Sequence changes in a 63-residue minibinder against a YbaB/EbfC family protein

The target is a YbaB/EbfC DNA-binding family protein from Micromonosporaceae, possibly one domain of it.

Target sequence: MTAADRGLEQAAADYARHRAFAIEAHRRMAAVSATMTSPQGLVTATVGAQGELRALTFNSQDYRRMAPAELARTVLDTVARARQSVLQQLLGELPEAPVGGLSVRDLMEGTADLERLLPERLDLDGLPFTRRPGGHGL
Starting binder sequence: MSEEDEREEIRRVRRRILRVLAYELDLGFDRMIRKAEEIGNPAIIENLKARQRKVQKEIEALQ

Computed backbone of the complex, before any changes:
Amino acid sequence: MTAADRGLEQAAADYARHRAFAIEAHRRMAAVSATMTSPQGLVTATVGAQGELRALTFNSQDYRRMAPAELARTVLDTVARARQSVLQQLLGELPEAPVGGLSVRDLMEGTADLERLLPERLDLDGLPFTRRPGGHGL
Amino acid sequence: MSEEDEREEIRRVRRRILRVLAYELDLGFDRMIRKAEEIGNPAIIENLKARQRKVQKEIEALQ
């Protein structure tokens, strides 16, 4: 095996590790959710990974004694707290290691150039690397 | 902050994470292709370029 062959194998192994990390990160992001209950215990809200309201539960009959505006504020506040929790969980999923020589925090500050280079969605399932001698990346 | 503002912030963070991950994958293909060119094996080079084009098409299809 030549030095050039080892160089290609190393680049392929590095790629496979980054691919595996990206697939797992995407899976974790899709699984994020948050459930929040209002301070008095009246309302419980569950929000999914894209901020969508998935469930709203009234834990007692006490809502019947509330003014409609008060109840609406309680629901909206509970949903907002659930969305904030989803946001915090997503921020914890950002890679800490540099990506392409840039820190993830620097990339989050966003530049027009980076947005033009990166798409908003990626399907990673179509990236097998075949014909490698016995090896797999992570 | 309105409900739409809250949801848009979540969407922005998700898009940014995906953009970072996609950038690394594209650079990975460039590195592999450069190494394959050092070897000089046309079949390996063409296979890698074909795979990169497929990934680029999927990247372009993202929203």

Every structure described here is a computed model, and every verdict on binding is derived from how the interfaces in those models score, not from a laboratory measurement.

1. Trial 1 makes three changes to the starting design: I39L near the end of the binder's first helix, V55A in its second helix, and Q63G at the C-terminal tail. The result is probably a worse binder, by prediction, and the starting design is kept. I39 sits against A4 and L8 of the target, while L39 keeps only A4. V55 touches the target's L127, and A55 reaches nothing steadily. Position 63 has no steady contact with either residue. The binder also shifts in its pose. Lost nonpolar contact at 39 and 55 may explain the result, but the three changes are not separated.

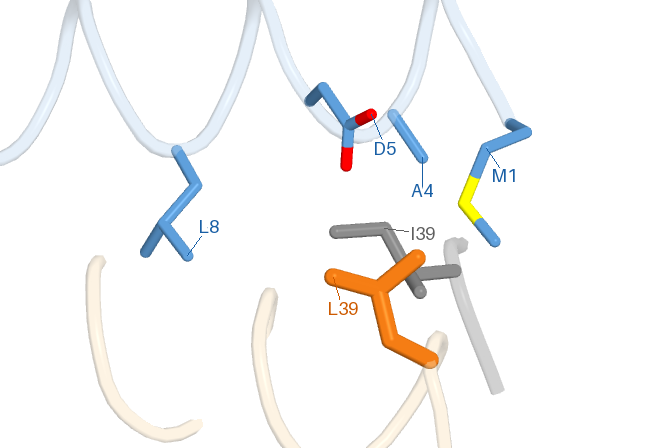
Close-up of I39L, with the old side chain in gray, the new one in orange and the target's residues, including A4 and L8, in blue. Only one of the repeated predictions is pictured each time, with dashes for its possible hydrogen bonds; the text follows the consensus of the predictions, so the two can differ.

2. Trial 2 makes three changes to the starting design: E24V and F29Y in the first helix, and E58Q in the second. Predicted affinity stands above that of the best design so far, and all three changes are carried forward. E24 lies against the target's V99, and V24 covers both V99 and H18. F29 stacks against the target's Y15. Y29 keeps that contact and adds a hydrogen bond to Y15. Q58 makes only a faint contact with L127 and P128, where E58 has none that lasts. The pose shifts, and the binder's I10 gives up L87. A plausible reason is that an uncharged side chain suits V99 better than glutamate does, though no single change can be credited.

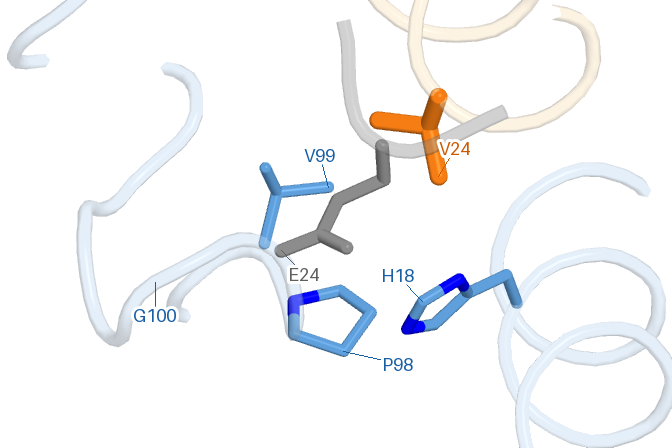
Close-up of E24V, with the target's H18 and V99 among the residues drawn.

3. Trial 3 makes one change, L48F, in the second helix. The predicted outcome for engagement of the target is a loss, and L48 stays. L48 has no steady contact with the target, and F48 gains only a slight one with L8. Meanwhile the first helix loses ground: R14 no longer hydrogen-bonds to the backbone of M29, V20 leaves L107, and L25 leaves H18. The larger aromatic ring perhaps disturbs the fit between the helices and so costs more than it brings.

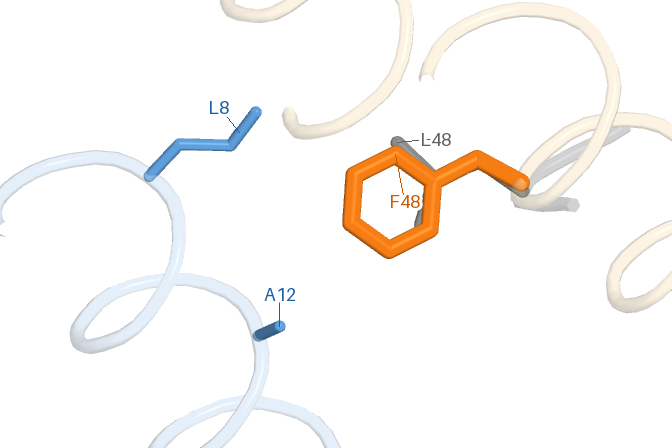
Close-up of L48F, with the old binder laid onto the new pose and the target's L8 and A12 drawn.

4. Trial 4 makes one change, A22Q, in the middle of the first helix. The overall complex is predicted to be much more loosely bound, and A22 stays. A22 itself has no steady contact with the target. With Q22 the model gives no binding pose that can be trusted, so the new contacts cannot be read. One possibility is that a long polar side chain is poorly tolerated here, but the contacts do not show why.

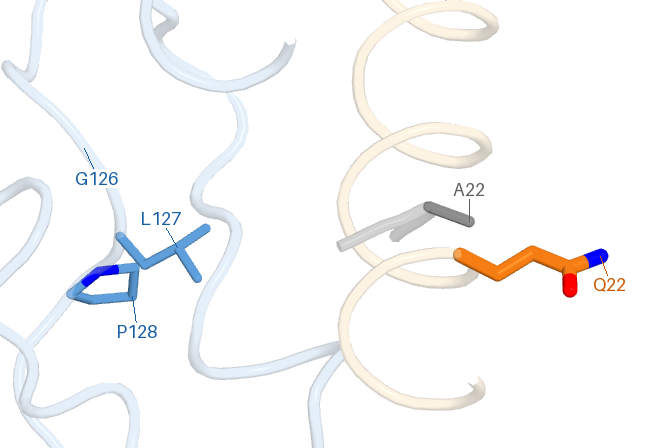
Close-up of A22Q, with the target's G126, L127 and P128 drawn.

5. Trial 5 makes one change, V24T, returning to the position that became valine in trial 2. It is probably a neutral change, by prediction, and V24 is kept. V24 rests on the target's H18 and V99. T24 points to the same two residues but only grazes them, and the pose shifts. Threonine is close to valine in size, which may be why the weaker contact carries no visible penalty.

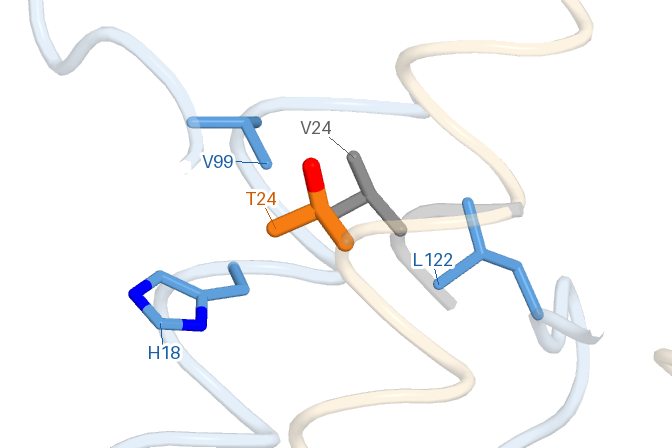
Close-up of V24T, with the target's H18, V99 and L122 drawn.

6. Trial 6 makes one change, V20F, on the first helix. Predicted affinity stands level with that of the best design so far, and V20 is kept. V20 sits among V104, L107 and M108 of the target. F20 holds on to V104 alone, and the pose shifts. Phenylalanine is still nonpolar, which suits this greasy surface, but its extra bulk brings no additional contact.

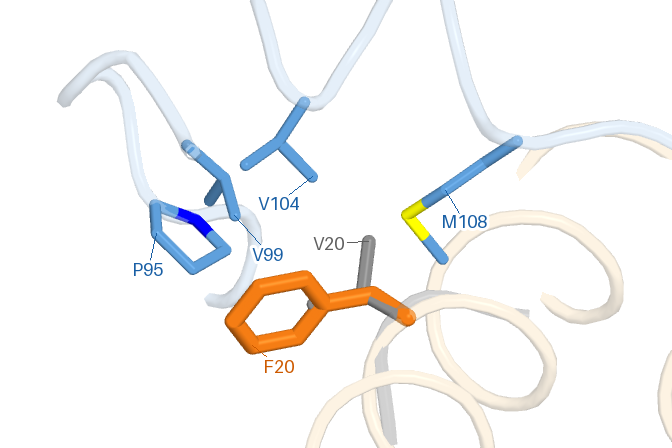
Close-up of V20F, with the old binder laid onto the new pose and the target's V104 and M108 among the residues drawn.

7. Trial 7 makes one change, K35L, toward the end of the first helix. The predicted outcome for engagement of the target is a large loss, and K35 stays. K35 lies along G7 and L8 of the target. With L35 no dependable pose emerges, so its contacts are unknown. A nonpolar side chain might be expected to suit L8, and the old contacts do not explain why this one fails.

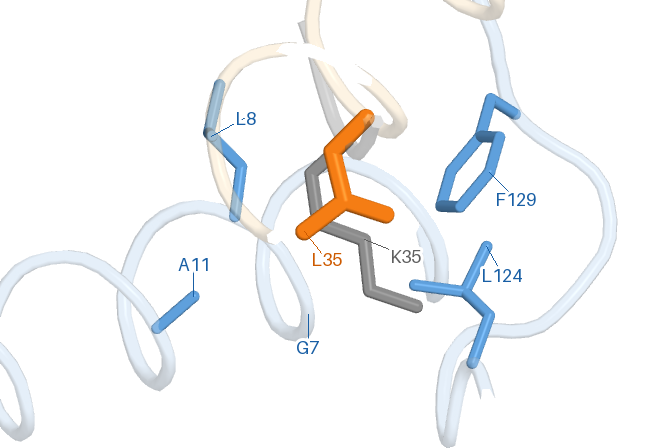
Close-up of K35L, with the target's G7, L8 and A11 among the residues drawn.

8. Trial 8 makes one change, L18I, on the first helix. The overall complex is predicted to be more loosely bound, and L18 stays. L18 touches L127 and F129 near the target's C-terminal end. I18 touches M29, L122 and L124 instead, in a shifted pose. Both side chains are nonpolar and of the same size, and the count of neighbors does not fall. The contacts therefore leave the result unexplained, beyond a hint that the side chain's shape matters.

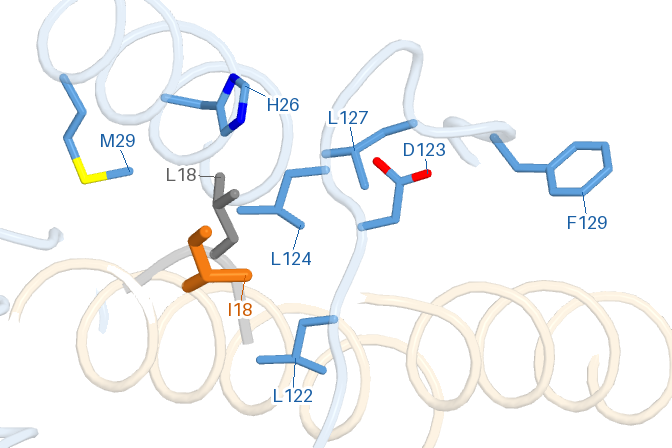
Close-up of L18I, with the target's M29, L122, L124, L127 and F129 among the residues drawn.

9. Trial 9 makes one change, L21S, on the first helix. It is probably a much worse binder, by prediction, and L21 stays. L21 covers F21 and A22 of the target. S21 keeps A22 but loses F21, and the binder's L25 also lets go of H18 as the pose shifts. Serine is small and polar, so it likely leaves the aromatic F21 without a nonpolar partner.

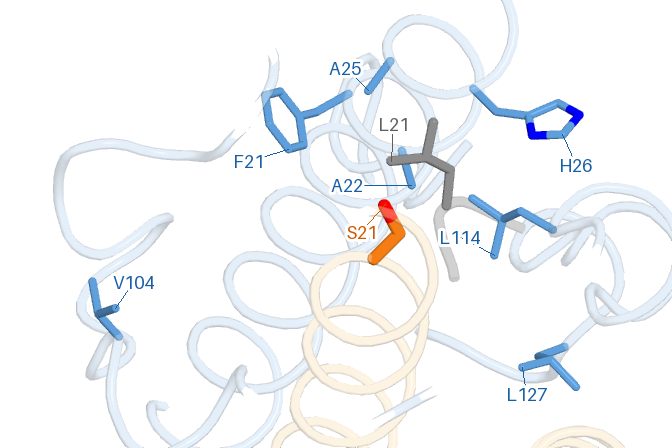
Close-up of L21S, with the target's F21 and A22 among the residues drawn.

10. Trial 10 makes one change, I10E, near the start of the first helix. Predicted affinity stands far below that of the best design so far, and I10 stays. I10 nestles against Q50, R83 and V86 of the target. With E10 the model no longer settles on a reliable pose. Glutamate could in principle attract R83, but its charge is probably a poor replacement for isoleucine beside V86.

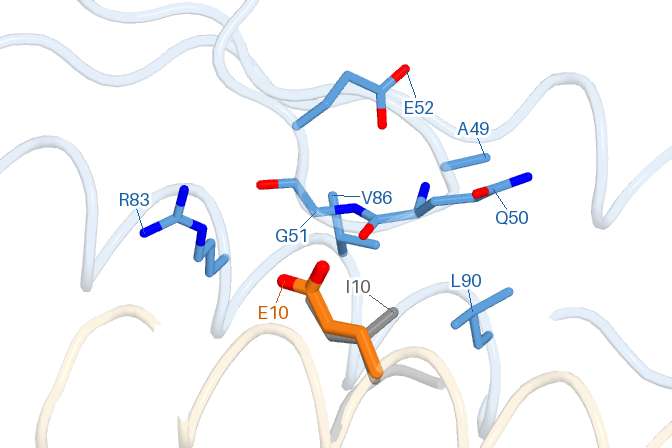
Close-up of I10E, with the variant laid onto the earlier design's pose and the target's Q50, R83 and V86 among the residues drawn.

11. Trial 11 makes three changes, I10W, L18F and K35S, all in the first helix. The predicted outcome for engagement of the target is a large loss, and none of them is kept. Before the changes, I10 meets Q50, R83 and V86, L18 meets L127 and F129, and K35 meets G7 and L8. Afterward no pose is trustworthy, so none of the new side chains can be placed. Three contact points change at once, two to bulky aromatics and one to a small polar residue, and the trial cannot say which does the harm.

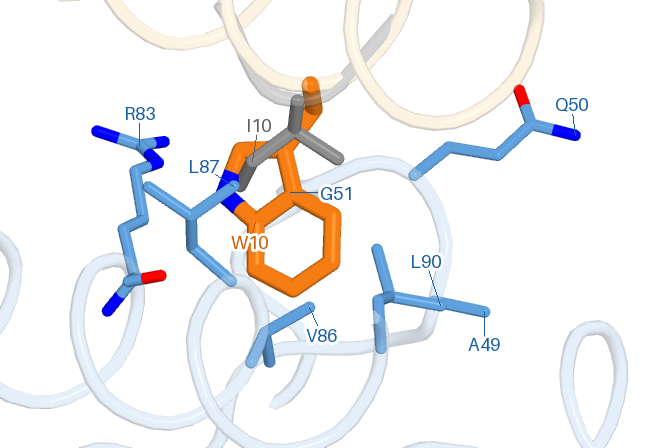
Close-up of I10W, with the variant laid onto the earlier design's pose and the target's Q50, R83 and V86 among the residues drawn.

12. Trial 12 makes one change, E9Y, near the start of the first helix. The overall complex is predicted to be much more loosely bound, and E9 stays. E9 contacts only L87 of the target. With Y9 the pose cannot be relied upon. An aromatic ring beside a leucine is not an obvious mismatch, so the single old contact does not account for so large a drop.

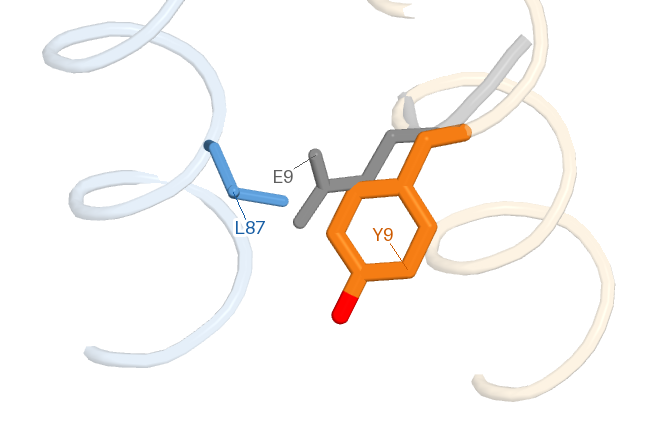
Close-up of E9Y, with the variant laid onto the earlier design's pose and the target's L87 drawn.

13. Trial 13 makes three changes, R19Q, V24F and L25A, in the middle of the first helix. It is probably a much worse binder, by prediction, and the trio is dropped. R19 has no steady contact with the target, V24 rests on H18 and V99, and L25 covers Y15, H18 and R19. The new model offers no firm pose. Cutting leucine back to alanine removes much nonpolar surface at position 25, a possible cause, but the changes are not tested separately.

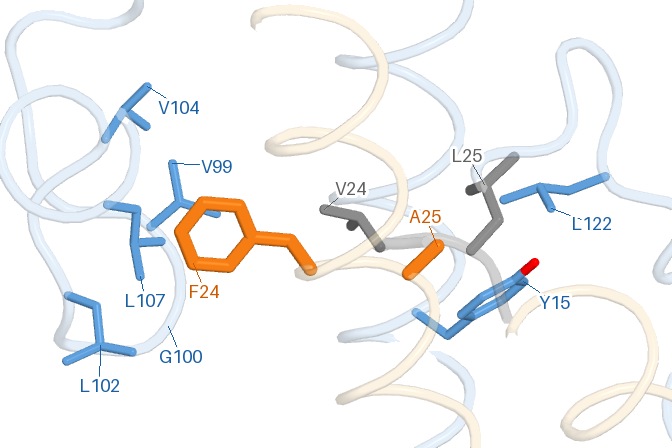
Close-up of V24F and L25A, with the target's Y15 and V99 among the residues drawn.

14. Trial 14 makes one change, A22L, at the position tested as glutamine in trial 4. Predicted affinity stands above that of the best design so far, and L22 is carried forward. Neither A22 nor L22 has a steady contact with the target, although the pose shifts. The benefit therefore does not come from a visible new contact. Set beside A22Q, it suggests that a larger side chain is acceptable here if it is nonpolar.

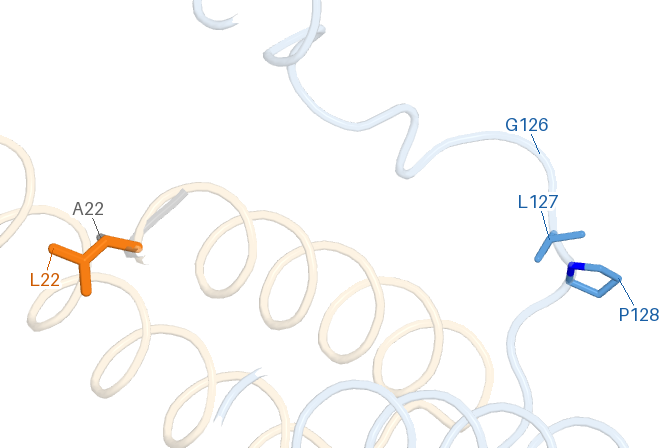
Close-up of A22L, with the target's G126, L127 and P128 drawn.

15. Trial 15 makes three changes, R14K, M32N and I39V, spread along the first helix. The predicted outcome for engagement of the target is a large loss, and all three are set aside. R14 hydrogen-bonds to the backbone of M29 and lies against M29, A49, Q50 and L90. M32 covers L8, A11, A12 and Y15, and I39 covers A4 and L8. No credible pose remains afterward. Polar asparagine is a doubtful substitute for methionine in so nonpolar a setting, but the blame cannot be assigned.

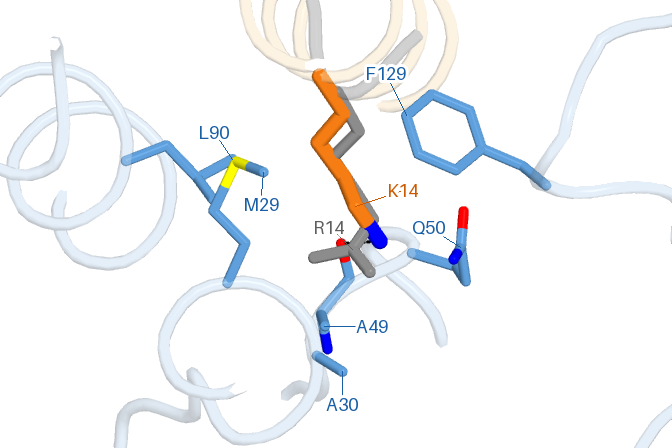
Close-up of R14K, with the target's M29, A49, Q50 and L90 among the residues drawn.

16. Trial 16 makes three changes, R14Q, V20I and Y29R, in the first helix. The overall complex is predicted to be much more loosely bound, and the trio is not kept. Q14 exchanges the hydrogen bond to the backbone of M29 for others to the backbone of A49 and to Q50. I20 keeps L107 and M108 and adds V104. Y29 hydrogen-bonds to Y15 and also touches L138, whereas R29 merely brushes Y15. The pose shifts too. The clearest loss is at position 29, where an aromatic partner for Y15 disappears, though that remains an inference from a combined trial.

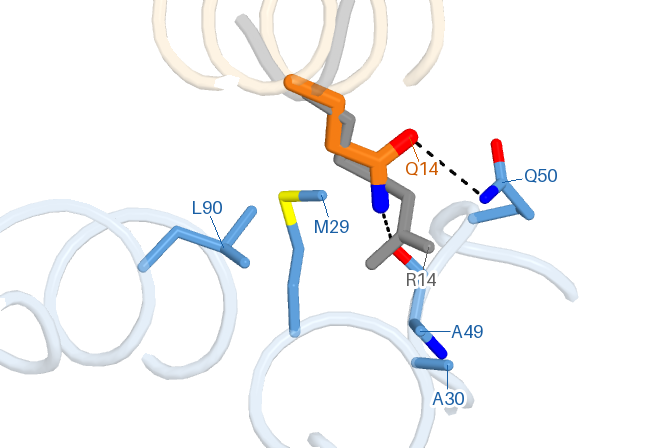
Close-up of R14Q, with the target's M29, A49, Q50 and L90 among the residues drawn.

17. Trial 17 makes three changes, L25A, M32F and E37D, in the first helix. It is probably a much worse binder, by prediction, and nothing is carried forward. A25 loses all of L25's contacts with Y15, H18 and R19. F32 touches the same four residues as M32, namely L8, A11, A12 and Y15, and position 37 has no steady contact before or after. As the pose shifts, L21 gains H26, V24 gains F21 and K35 gains A11, yet these do not rescue the design. The lost leucine surface at 25 is the likeliest reason, though not an isolated one.

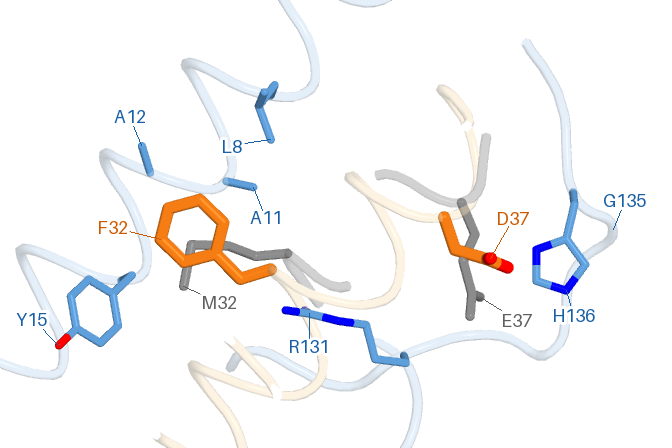
Close-up of M32F and E37D, with the target's L8, A11, A12 and Y15 among the residues drawn.

18. Trial 18 makes one change, K35Y, at the position tested as leucine in trial 7. Predicted affinity stands above that of the best design so far, and Y35 is carried forward. K35 touches G7 and L8, while Y35 spans A4, G7, L8 and A11. In the shifted pose the binder's E38 also gains A4, and L21 gives up A25. The broad aromatic ring probably covers more of this small-residue surface than lysine does.

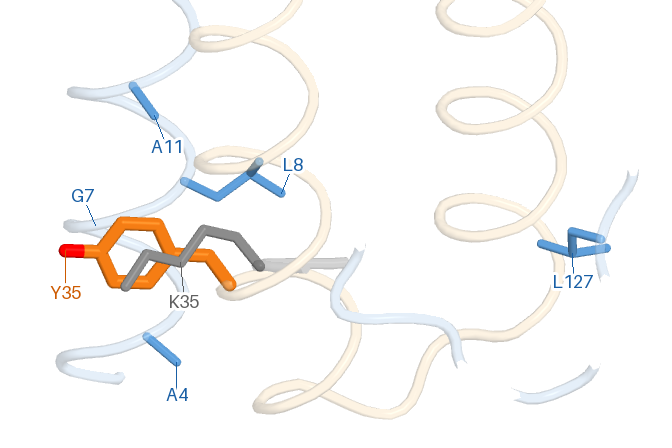
Close-up of K35Y, with the target's A4, G7, L8 and A11 among the residues drawn.

19. Trial 19 makes three changes: L25N and L27F in the first helix, and R51N in the second. The predicted outcome for engagement of the target is a large loss, and the trio is rejected. N25 keeps Y15 but loses H18 and R19. L27 rests on P119, while F27 only skims L102. Position 51 has no steady contact either way. In the shifted pose R14 loses its hydrogen bond to the backbone of A49, and R16 loses both its hydrogen bond to the backbone of M108 and its packing there. Polar asparagine is probably a weak stand-in for leucine at 25, but the losses are spread too widely to single it out.

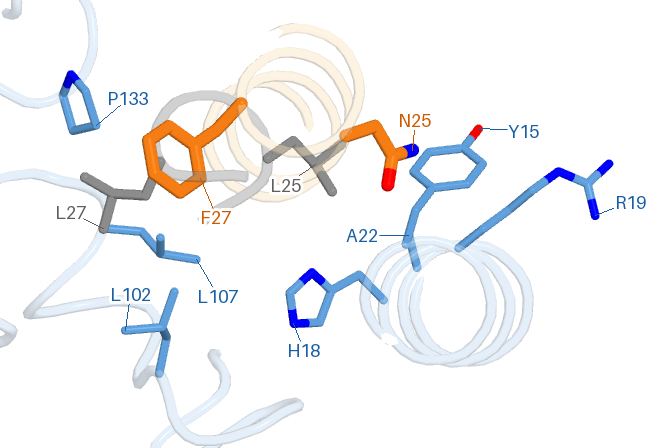
Close-up of L25N and L27F, with the target's Y15, H18, R19 and L102 among the residues drawn.

The best design overall is the one from trial 18. It carries A22L, E24V, F29Y, K35Y and E58Q, and is predicted to bind far better than the starting design.

Final binder sequence: MSEEDEREEIRRVRRRILRVLLYVLDLGYDRMIRYAEEIGNPAIIENLKARQRKVQKQIEALQ

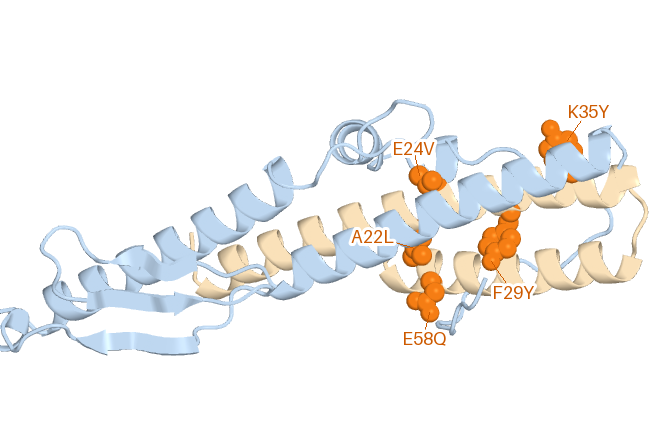
The whole final complex, with the target in pale blue, the binder in pale orange and the side chains that differ from the start shown as orange spheres.

What the predictions favor for this target is a binder whose first helix carries nearly all of the interface. Its center should be nonpolar. I10, V13, I17 and V20 face a surface that includes V86, L87, L90, L91, L94, L107 and M108, and L21 covers F21 and A22. Glutamate at 10 and serine at 21 each fare much worse alone. Position 20 tolerates phenylalanine. Leucine at 25 looks valuable against Y15, H18 and R19, since every combination that replaces it does much worse, but it is never tested alone.

Toward the end of the helix, tyrosine is favored at 35, where leucine alone fares much worse. Tyrosine at 29 fits beside Y15, although its gain arrives with two other changes. Valine and threonine are predicted to be equivalent at 24. At 22, leucine is favored and glutamine disfavored, for reasons the contacts do not show.

Charge belongs at the edges in these models: E3 and E6 pair with R83, D26 and D30 with R121, and R31 with D14. R14 hydrogen-bonds to the backbones of M29 and A49, and its replacements appear only in losing combinations. The changes to avoid are charged or small polar side chains in the nonpolar center, and added bulk at 48 in the second helix.